# Fitting a nanobody to a DUF952 protein from Rhodohalobacter

Let's begin with the surface our binder covers. The target, a DUF952 domain-containing protein from Rhodohalobacter, presents a patch of strands rich in leucine and isoleucine. Along one side runs its C-terminal stretch, with acidic side chains and a backbone open to hydrogen bonding.

Here is the target: MSSNLIFHAVSKRNWNEFNKGGFYNPEGSKYDDGIVCVNANQLKDYINQNFKGRRQVLVLVIDKLRLIPKTVYEKEKQIYLIKDRINMDAILDKIYVKPNEEGVFDIEITED

And here is the starting nanobody: EVQLVESGGGLVQAGGSLRLSCVASGIDVSGSAMAWYRQPPGNERDWVATIVLDARLYADSVKGRFTVSRDNAKNTLYLQMNSLEPEDTATYYCWDFFKKIWGQGTLVTVSS

Predicted structure:
């Protein structure tokens, strides 16, 4: 059983803007405390809380073991904060997720 | 040279099942991030399922009905499709994220 995968949600437009030079580097005050990632069991809630009304969301599947930057777990909010730009080789997949007819992003993750 | 070859498509009645195969050569499926996408007639490719490390991720429209898996001994990625609906009609493609390569696709037609 592995818990090394963490997930980051971003719009396609922001992915295109922040994915440069071999790094994923979101800018501005939105990520001043770090780049927010969540565990599999919180991904659905996180996307629906932060991307309500969007037509699609891009989910980055990130391997913590491949991350170069410092990563801290904030237990009270149950999130991971990556404290610098993300090296591209830590990103294992990039998935487009669309909401259902009720506007809910419903994605299922099963871990073996 | 890396190749992905899909098979197992065909005509099936609604409610039926099919198992798609994606035989890989030039890569080891156990070490890859791999996915199934589908392209309905006249539409863009849509993500269906991803298998990476210990995780399996599914689009909302197929969760509970489709299962992605791999057989390392046969170097093959599978998509088990149960409870098929006419909306599942599409050409199904295998995708390897690291090599950025598509298979040629296998057609699935679900009749009512």
């Amino acid at each position: 059983m592995s818990s090394n995968l963490i997930f980051h949600a971003v719009s396609k437009r922001n992915w295109n803007e922040f994915n440069k030079g071999g790094f994923y580097n979101p800018e501005g005050s939105k990520y001043d405390d770090g780049i927010v990632c969540v565990n599999a069991n919180q991904l659905k809630d996180y996307i629906n809380q932060n991307f309500k009304g969007r037509r699609q969301v891009l989910v980055l599947v990130i391997d913590k073991l491949r991350l170069i930057p410092k990563t801290v777990y904030e237990k009270e909010k149950q999130i991971y904060l990556i404290k610098d730009r993300i090296n591209m080789d830590a990103i294992l997949d990039k998935i487009y997720v669309k909401p259902n007819e009720e506007g809910v992003f419903d994605i299922e993750i099963t871990e073996d | 040279e890396v190749q992905l070859v899909e098979s197992g498509g065909g005509l099936v009645q609604a409610g039926g099942s099919l198992r798609l195969s994606c035989v890989a050569s030039g890569i080891d499926v156990s070490g890859s991030a791999m996915a199934w996408y589908r392209q309905p007639p006249g539409n863009e490719r849509d993500w269906v399922a991803t298998i990476v490390l210990d995780a399996r991720l599914y689009a909302d429209s197929v969760k509970g009905r489709f299962t992605v898996s791999r057989d390392n001994a046969k170097n093959t990625l599978y998509l088990q499709m149960n409870s098929l609906e006419p909306e599942d009609t599409a050409t199904y493609y295998c995708w390897d994220f690291f090599k950025k390569i598509w298979g040629q696709g296998t057609l699935v037609t679900v009749s009512s």

Every structure and outcome we discuss is a computed prediction, with no laboratory measurement behind it. Numbering is sequential along each chain, not by an antibody scheme.

At the start, the binder's CDR2 pairs its backbone with target Glu108, Thr110 and Asp112. CDR1, CDR2 and CDR3 converge on target Leu92, while framework Trp47 lies against target Ile95 and Ile107. Each mutant alters only the binder, and each is built from the running best and compared with it.

## p.Phe98Arg

We start in CDR3, where Phe98, resting against target Leu92, becomes arginine. The mutant is predicted to bind far more tightly, and it becomes the running best.

The arginine has no steady partner in this model. Elsewhere, binder Val52 meets target Val61 and binder Tyr58 settles against target Glu108, while binder Thr50 and Leu57 lose their packing with target Asp93 and Ile95, respectively. A positive charge may suit this acidic surface, but the contacts don't explain so large a gain.

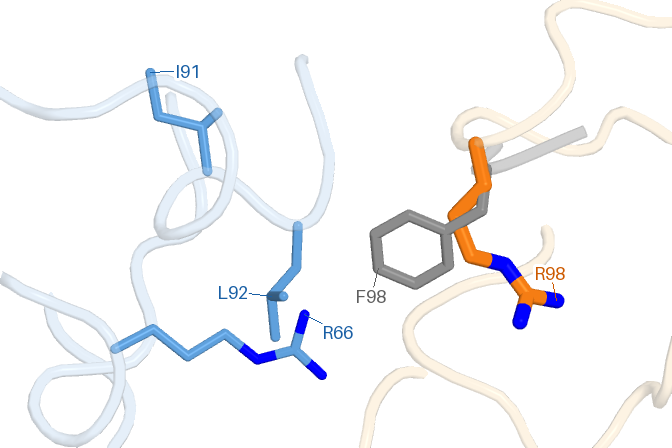
Here is p.Phe98Arg, with the old side chain in gray, the new one in orange, and target Arg66, Ile91 and Leu92 in blue. Throughout, dashed lines are the polar contacts of just the one model drawn; the discussion ignores those that don't recur across predictions.

## p.Ala55Lys

In CDR2, Ala55 just grazes target Leu5, Ile109, Thr110 and Glu111. With lysine in its place, predicted affinity falls sharply, so the alanine stays.

The lysine reaches target Ser3 and Leu5, but binder Tyr58 loses its packing with target Glu108, and binder Lys63 its salt bridge to target Asp106. Making room for a long side chain probably shifts the binder.

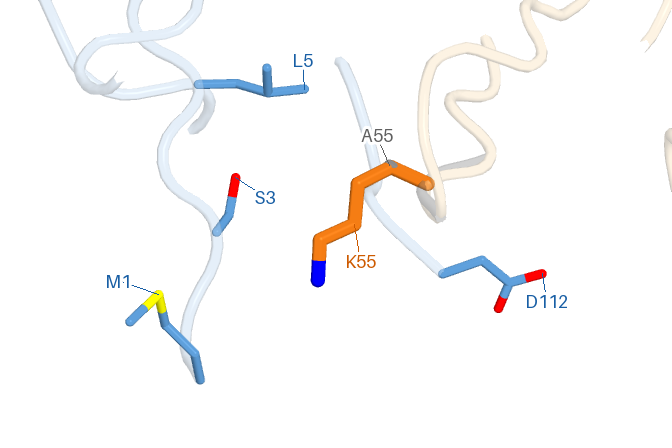
We see p.Ala55Lys with target Met1, Ser3, Leu5 and Asp112, the old binder laid onto the new pose.

## p.Asp54Leu and p.Arg56Glu

Two CDR2 residues change together. Asp54, whose backbone bonds to that of target Asp112, becomes leucine. Arg56, which pairs backbones with target Thr110 and forms a salt bridge with target Asp112, becomes glutamate. The predicted effect is strongly negative, and neither is kept.

The binder can no longer be placed reliably. Repulsion between the glutamate and target Asp112 is plausible, though we can't separate the two mutations.

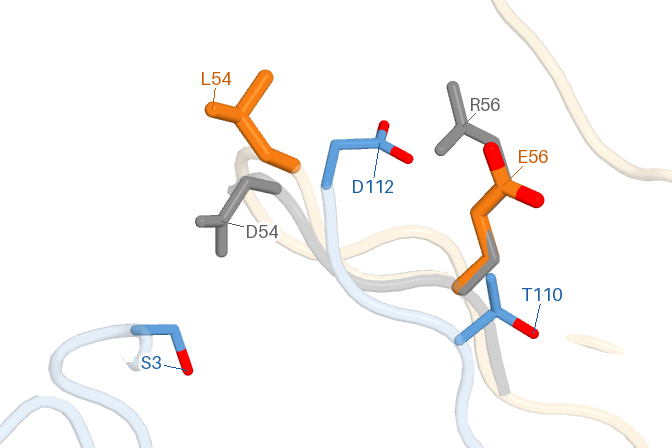
The p.Asp54Leu and p.Arg56Glu mutant is laid onto the earlier pose, beside target Ser3, Thr110 and Asp112.

## p.Ser32Ala

Over in CDR1, Ser32 has no lasting contact with the target, and alanine removes its hydroxyl. Predicted affinity is essentially unchanged, and the running best keeps serine.

The alanine does touch target Leu92, but so small a contact apparently adds little.

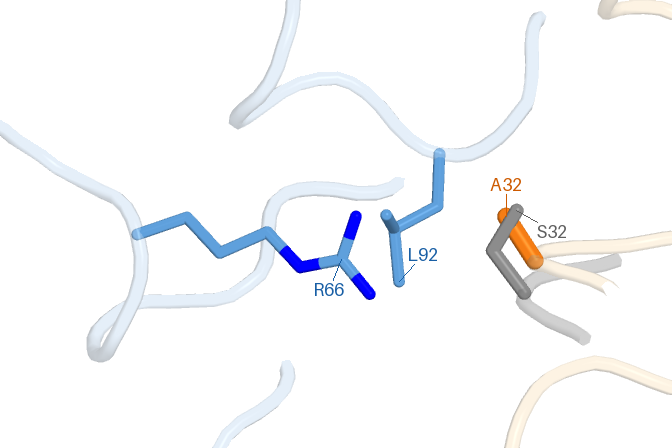
This view shows p.Ser32Ala with target Arg66 and Leu92.

## p.Asp54Leu and p.Leu57Asp

Back in CDR2, Asp54, the backbone partner of target Asp112, again becomes leucine, while Leu57, which sits against target Phe7 and Ile109, becomes aspartate. Together they are predicted to diminish binding greatly, and both are dropped.

There is no trustworthy pose to inspect. A carboxylate on a hydrophobic patch should be costly, but the leucine at 54 could also be responsible.

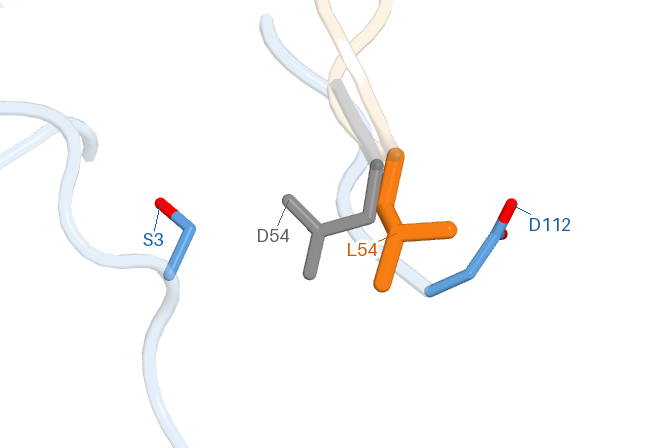
Here p.Asp54Leu appears with target Ser3 and Asp112, the mutant superimposed on the earlier pose.

## p.Tyr58Trp

Tyr58 in CDR2 both leans on target Glu108 and bonds to it backbone to backbone. What does the larger tryptophan do? This mutant is predicted to bind more weakly, so tyrosine remains.

The backbone bond survives, but the packing goes, even as binder Leu57 gains target Ile95 and binder Lys63 forms a salt bridge with target Glu108. The bigger ring seems to fit this spot less well.

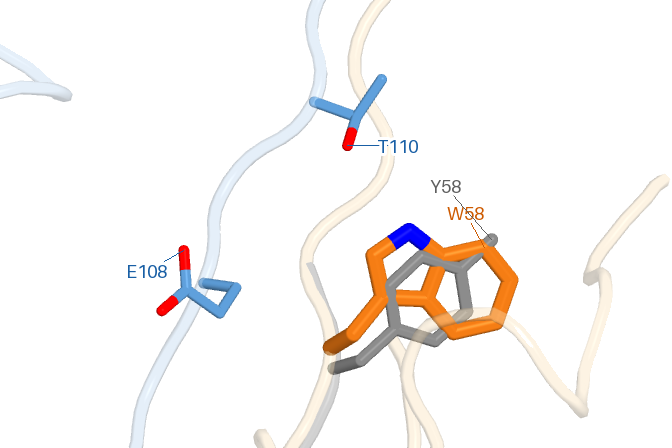
Target Glu108 and Thr110 are drawn beside p.Tyr58Trp.

## p.Ala59Asn

Next door, Ala59 only brushes target Asp106, and it becomes the larger, polar asparagine. Predicted affinity falls, and we stay with alanine.

The asparagine merely skims target Asp106 and Glu108. Binder Asp60 now sits near the like charge of target Glu108, and the binder loses both its Tyr58 packing and its Lys63 salt bridge to target Asp106. The cost probably comes from disturbing these neighbors.

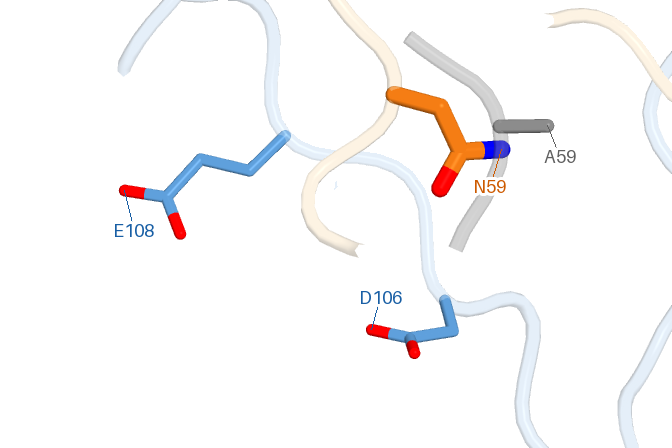
We see p.Ala59Asn alongside target Asp106 and Glu108.

## p.Leu57Gly

Now CDR2's Leu57 changes alone, with glycine removing the side chain that meets target Phe7 and Ile109. The predicted effect is negative, and the running best stands.

Glycine makes only glancing contact with target Glu108 and Ile109. Binder Thr50 picks up target Ile95 but loses its hydrogen bond to target Asp93, and binder Tyr58 loses its packing. The hydrophobic patch is likely left underfilled.

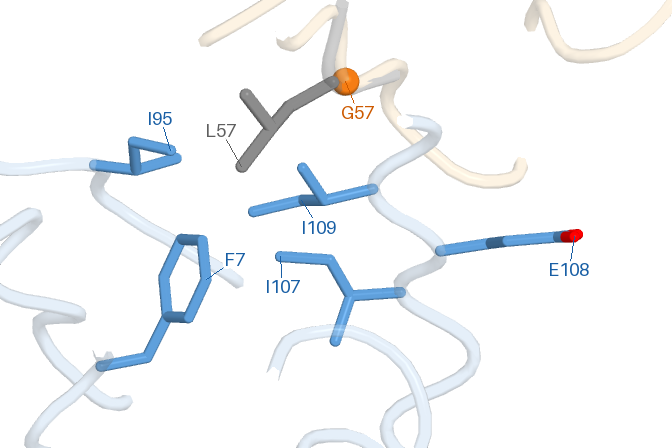
This is p.Leu57Gly among target Phe7, Ile95, Ile107, Glu108 and Ile109.

## p.Leu57Ile

Take the same leucine, against target Phe7 and Ile109, and swap in its isomer, isoleucine. The mutant is predicted to bind much more weakly and is set aside.

Isoleucine contacts target Ile95, Ile107 and Ile109, but not Phe7. Branching next to the backbone may fit poorly here, although the contacts don't explain why it fares worse than glycine.

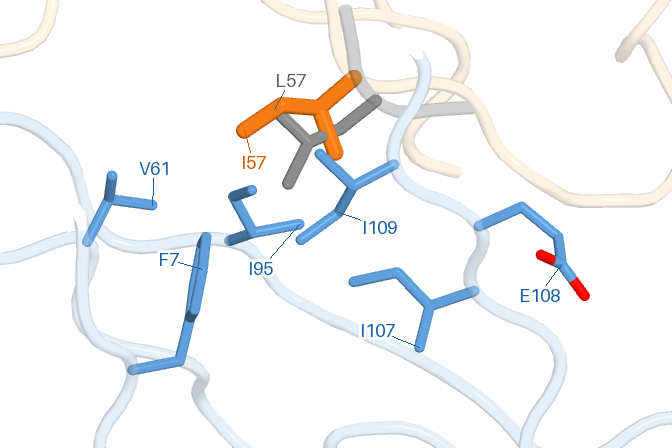
Target Phe7, Val61, Ile95, Ile107, Glu108 and Ile109 accompany p.Leu57Ile.

## p.Leu57Pro

Proline now replaces Leu57, putting a compact ring opposite target Phe7 and Ile109. Predicted affinity falls steeply, so leucine is retained.

Proline touches target Ile95 and Ile109. The binder loses the Thr50 hydrogen bond, the Tyr58 packing and the Lys63 salt bridge, to target Asp93, Glu108 and Asp106 respectively. Its constrained backbone probably distorts this paired stretch.

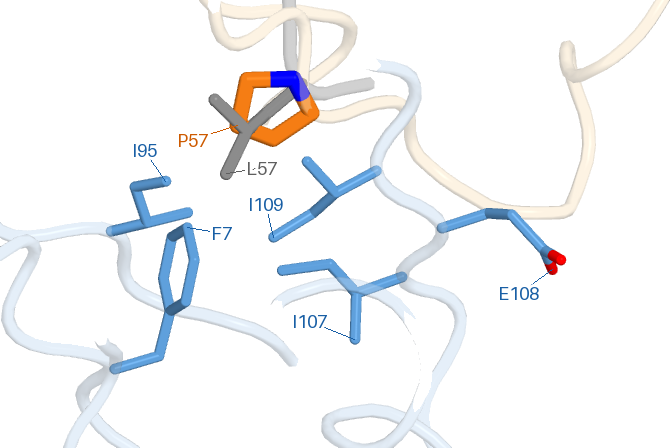
Here is p.Leu57Pro with target Phe7, Ile95, Ile107, Glu108 and Ile109.

## p.Ala55Asp

We return to CDR2's Ala55, in faint contact with target Leu5 and Ile109 through Glu111. Aspartate here is predicted to diminish binding severely, and it isn't carried forward.

No dependable pose emerges. Repulsion from the target's acidic tail may contribute, but since lysine also does badly, limited room is the simpler inference.

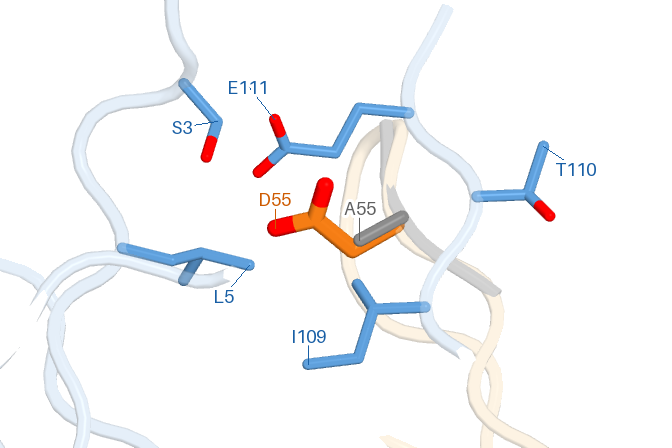
The p.Ala55Asp mutant is overlaid on the earlier pose, with target Ser3, Leu5, Ile109, Thr110 and Glu111.

## p.Arg56Thr

Binder Arg56 holds target Thr110 by the backbone and target Asp112 by a salt bridge. It becomes the short, neutral threonine. The predicted effect is large and negative, leaving arginine in place.

Threonine keeps the backbone pairing and adds a hydrogen bond to the backbone of target Thr110. But the salt bridge goes, as does binder Asp54's bond to target Asp112, and binder Val52 and Leu53 lose target Val61 and Leu5. Arginine may be pinning the target's tail against CDR2.

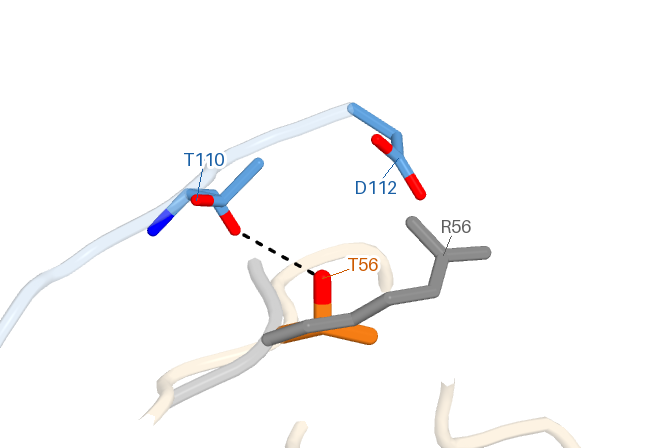
This view shows p.Arg56Thr with target Thr110 and Asp112.

## p.Arg56Tyr

The same arginine, partner to target Thr110 and Asp112, now becomes tyrosine. This mutant is predicted to bind more weakly, and the running best is unchanged.

Tyrosine preserves the backbone bond and lies against target Asp112. Its reach may explain why it costs less than threonine, though neither supplies the charge.

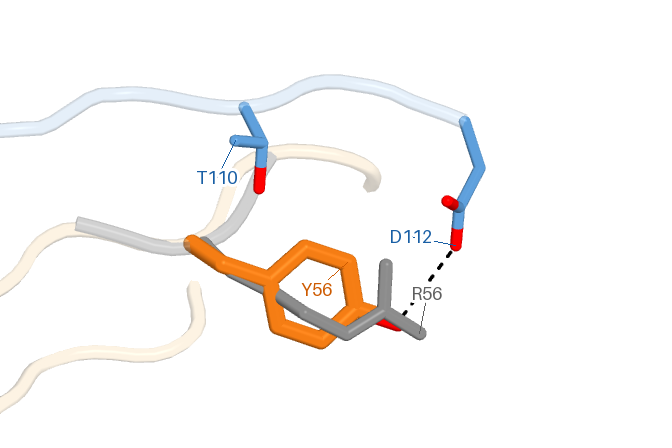
Target Thr110 and Asp112 appear with p.Arg56Tyr.

## p.Leu53Gln

Leu53 in CDR2 rests on target Leu5 and Leu92, and it becomes the polar glutamine. The mutation is predicted to boost binding, and it joins Arg98 in the running best.

Glutamine keeps contact with both leucines and adds a hydrogen bond to target Asp63, while binder Thr50 gains target Ile95. This position appears to straddle a boundary, suiting a side chain with a nonpolar stem and a polar tip.

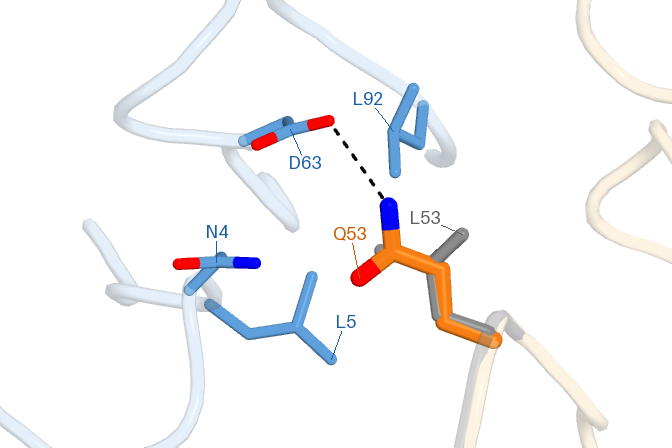
We see p.Leu53Gln with target Asn4, Leu5, Asp63 and Leu92.

## p.Leu57Ile and p.Tyr58Gln

In this running best, Leu57 contacts target Ile109, and Tyr58 both bonds to and leans on target Glu108. They become isoleucine and glutamine. Predicted affinity falls a long way, and neither mutation is adopted.

Isoleucine again meets target Ile95, Ile107 and Ile109. Glutamine keeps only the backbone bond, and binder Lys63 gains a salt bridge to target Glu108. Isoleucine is very costly alone, so we can't tell what glutamine contributes.

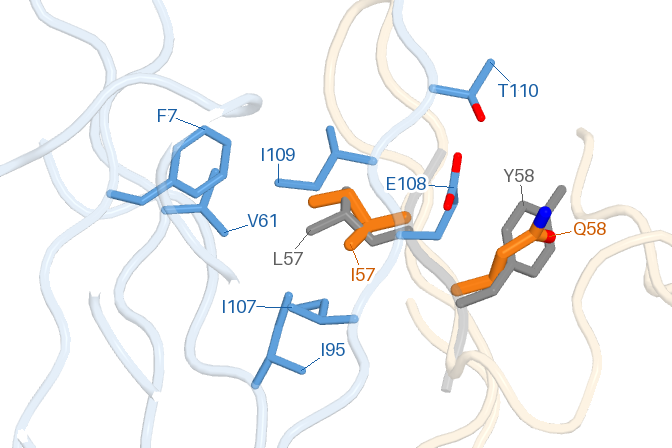
Both p.Leu57Ile and p.Tyr58Gln are shown with target Phe7, Val61, Ile95 and Ile107 through Thr110.

## p.Leu57Met

What about flexible, unbranched methionine in place of Leu57, against target Ile109? It is predicted to diminish binding, so we keep leucine.

Methionine reaches target Phe7, Val61 and Ile109. However, binder Trp47 and Val52 lose target Val97 and Val61, and binder Asp60 loses its backbone bond to target Asp106. The longer chain may gain its contacts at the expense of others.

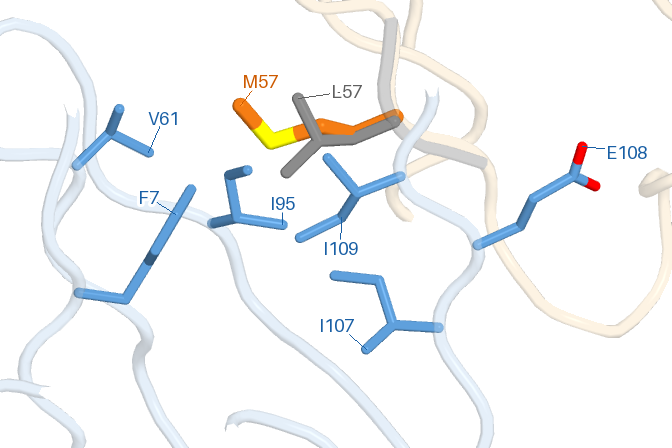
This is p.Leu57Met among target Phe7, Val61, Ile95, Ile107, Glu108 and Ile109.

## p.Met34Leu and p.Asp54Asn

Met34 in CDR1, with no regular target contact, becomes leucine. Asp54 in CDR2, bonded through its backbone to target Asp112, becomes asparagine. Predicted affinity rises, and both enter the running best.

Leu34 still has no steady target partner, and Asn54 keeps the backbone bond. Binder Val52 and Arg98 gain target Leu5 and Leu92, while binder Ala33 loses target Asp93. Removing a negative charge beside the acidic tail plausibly helps, but neither mutation is tested alone, so the credit belongs to the pair.

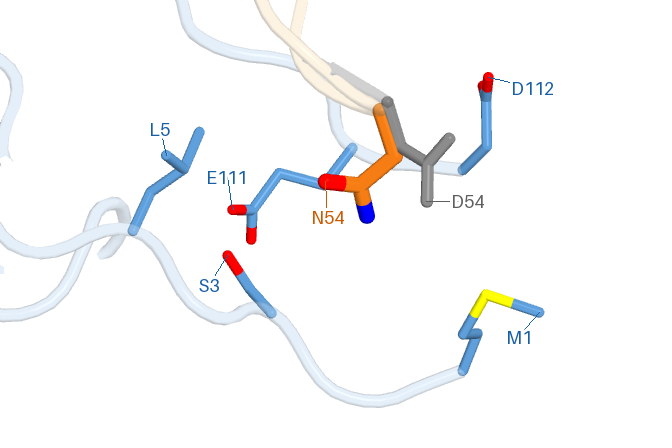
Here p.Asp54Asn is drawn with target Met1, Ser3, Leu5, Glu111 and Asp112.

## p.Arg98Phe

By now, CDR3's Arg98 hydrogen-bonds to the backbones of target Asp89 and Ile91 and lies against target Asp89 and Leu92, close to the like charge of target Arg66. It reverts to phenylalanine. The predicted effect is negative, and arginine stays.

Phenylalanine contacts only target Leu92. Arginine's hydrogen bonds likely outweigh any repulsion from the nearby charge.

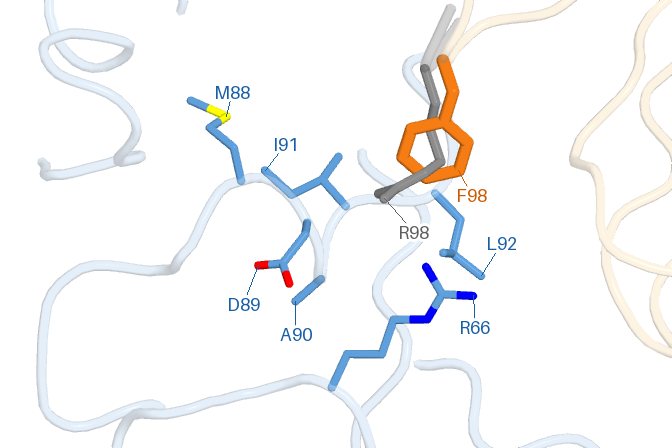
We see p.Arg98Phe with target Arg66 and Met88 through Leu92.

## The overall best: p.Met34Leu, p.Leu53Gln, p.Asp54Asn and p.Phe98Arg

With these four mutations, the nanobody is predicted to bind far more tightly than the starting design, and its interface is modelled with confidence.

Here is its sequence: EVQLVESGGGLVQAGGSLRLSCVASGIDVSGSALAWYRQPPGNERDWVATIVQNARLYADSVKGRFTVSRDNAKNTLYLQMNSLEPEDTATYYCWDFRKKIWGQGTLVTVSS

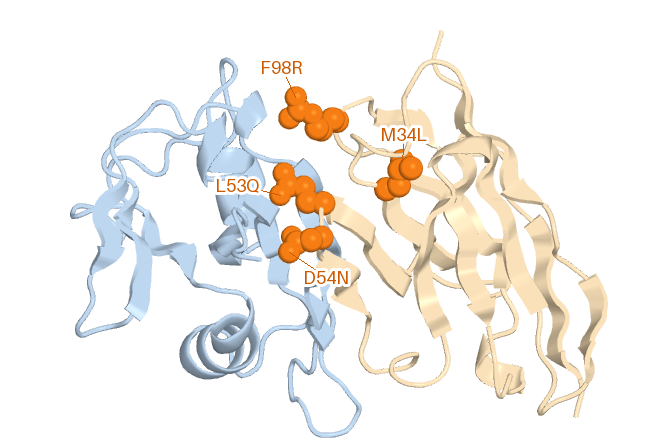
The whole final complex has the target in pale blue, the binder in pale orange, and the side chains that differ from the start as orange spheres.

So what does this target want? The predictions favor a CDR2 whose backbone, at positions 54, 56 and 58, pairs with target Asp112, Thr110 and Glu108. Among the side chains tried, they prefer arginine at 56 for its salt bridge, leucine at 57 against target Ile109, and tyrosine at 58. Neutral asparagine at 54 is favored, at least together with leucine at 34.

Around target Leu92, they favor side chains that both pack and hydrogen-bond: binder Gln53 reaching target Asp63, and binder Arg98 reaching the target's backbone. Binder Trp47, Val52 and Phe97 supply hydrophobic contact, binder Thr50 bonds to target Asp93, and binder Glu44 and Asp46 pair with target Lys98, though no mutant tests these positions.

Finally, the predictions argue against long or charged replacements for binder Ala55, asparagine at 59, tryptophan at 58, and losing the positive charge at 56. At 57, hydrophobicity alone appears insufficient: even isoleucine and methionine are predicted to bind more weakly than leucine.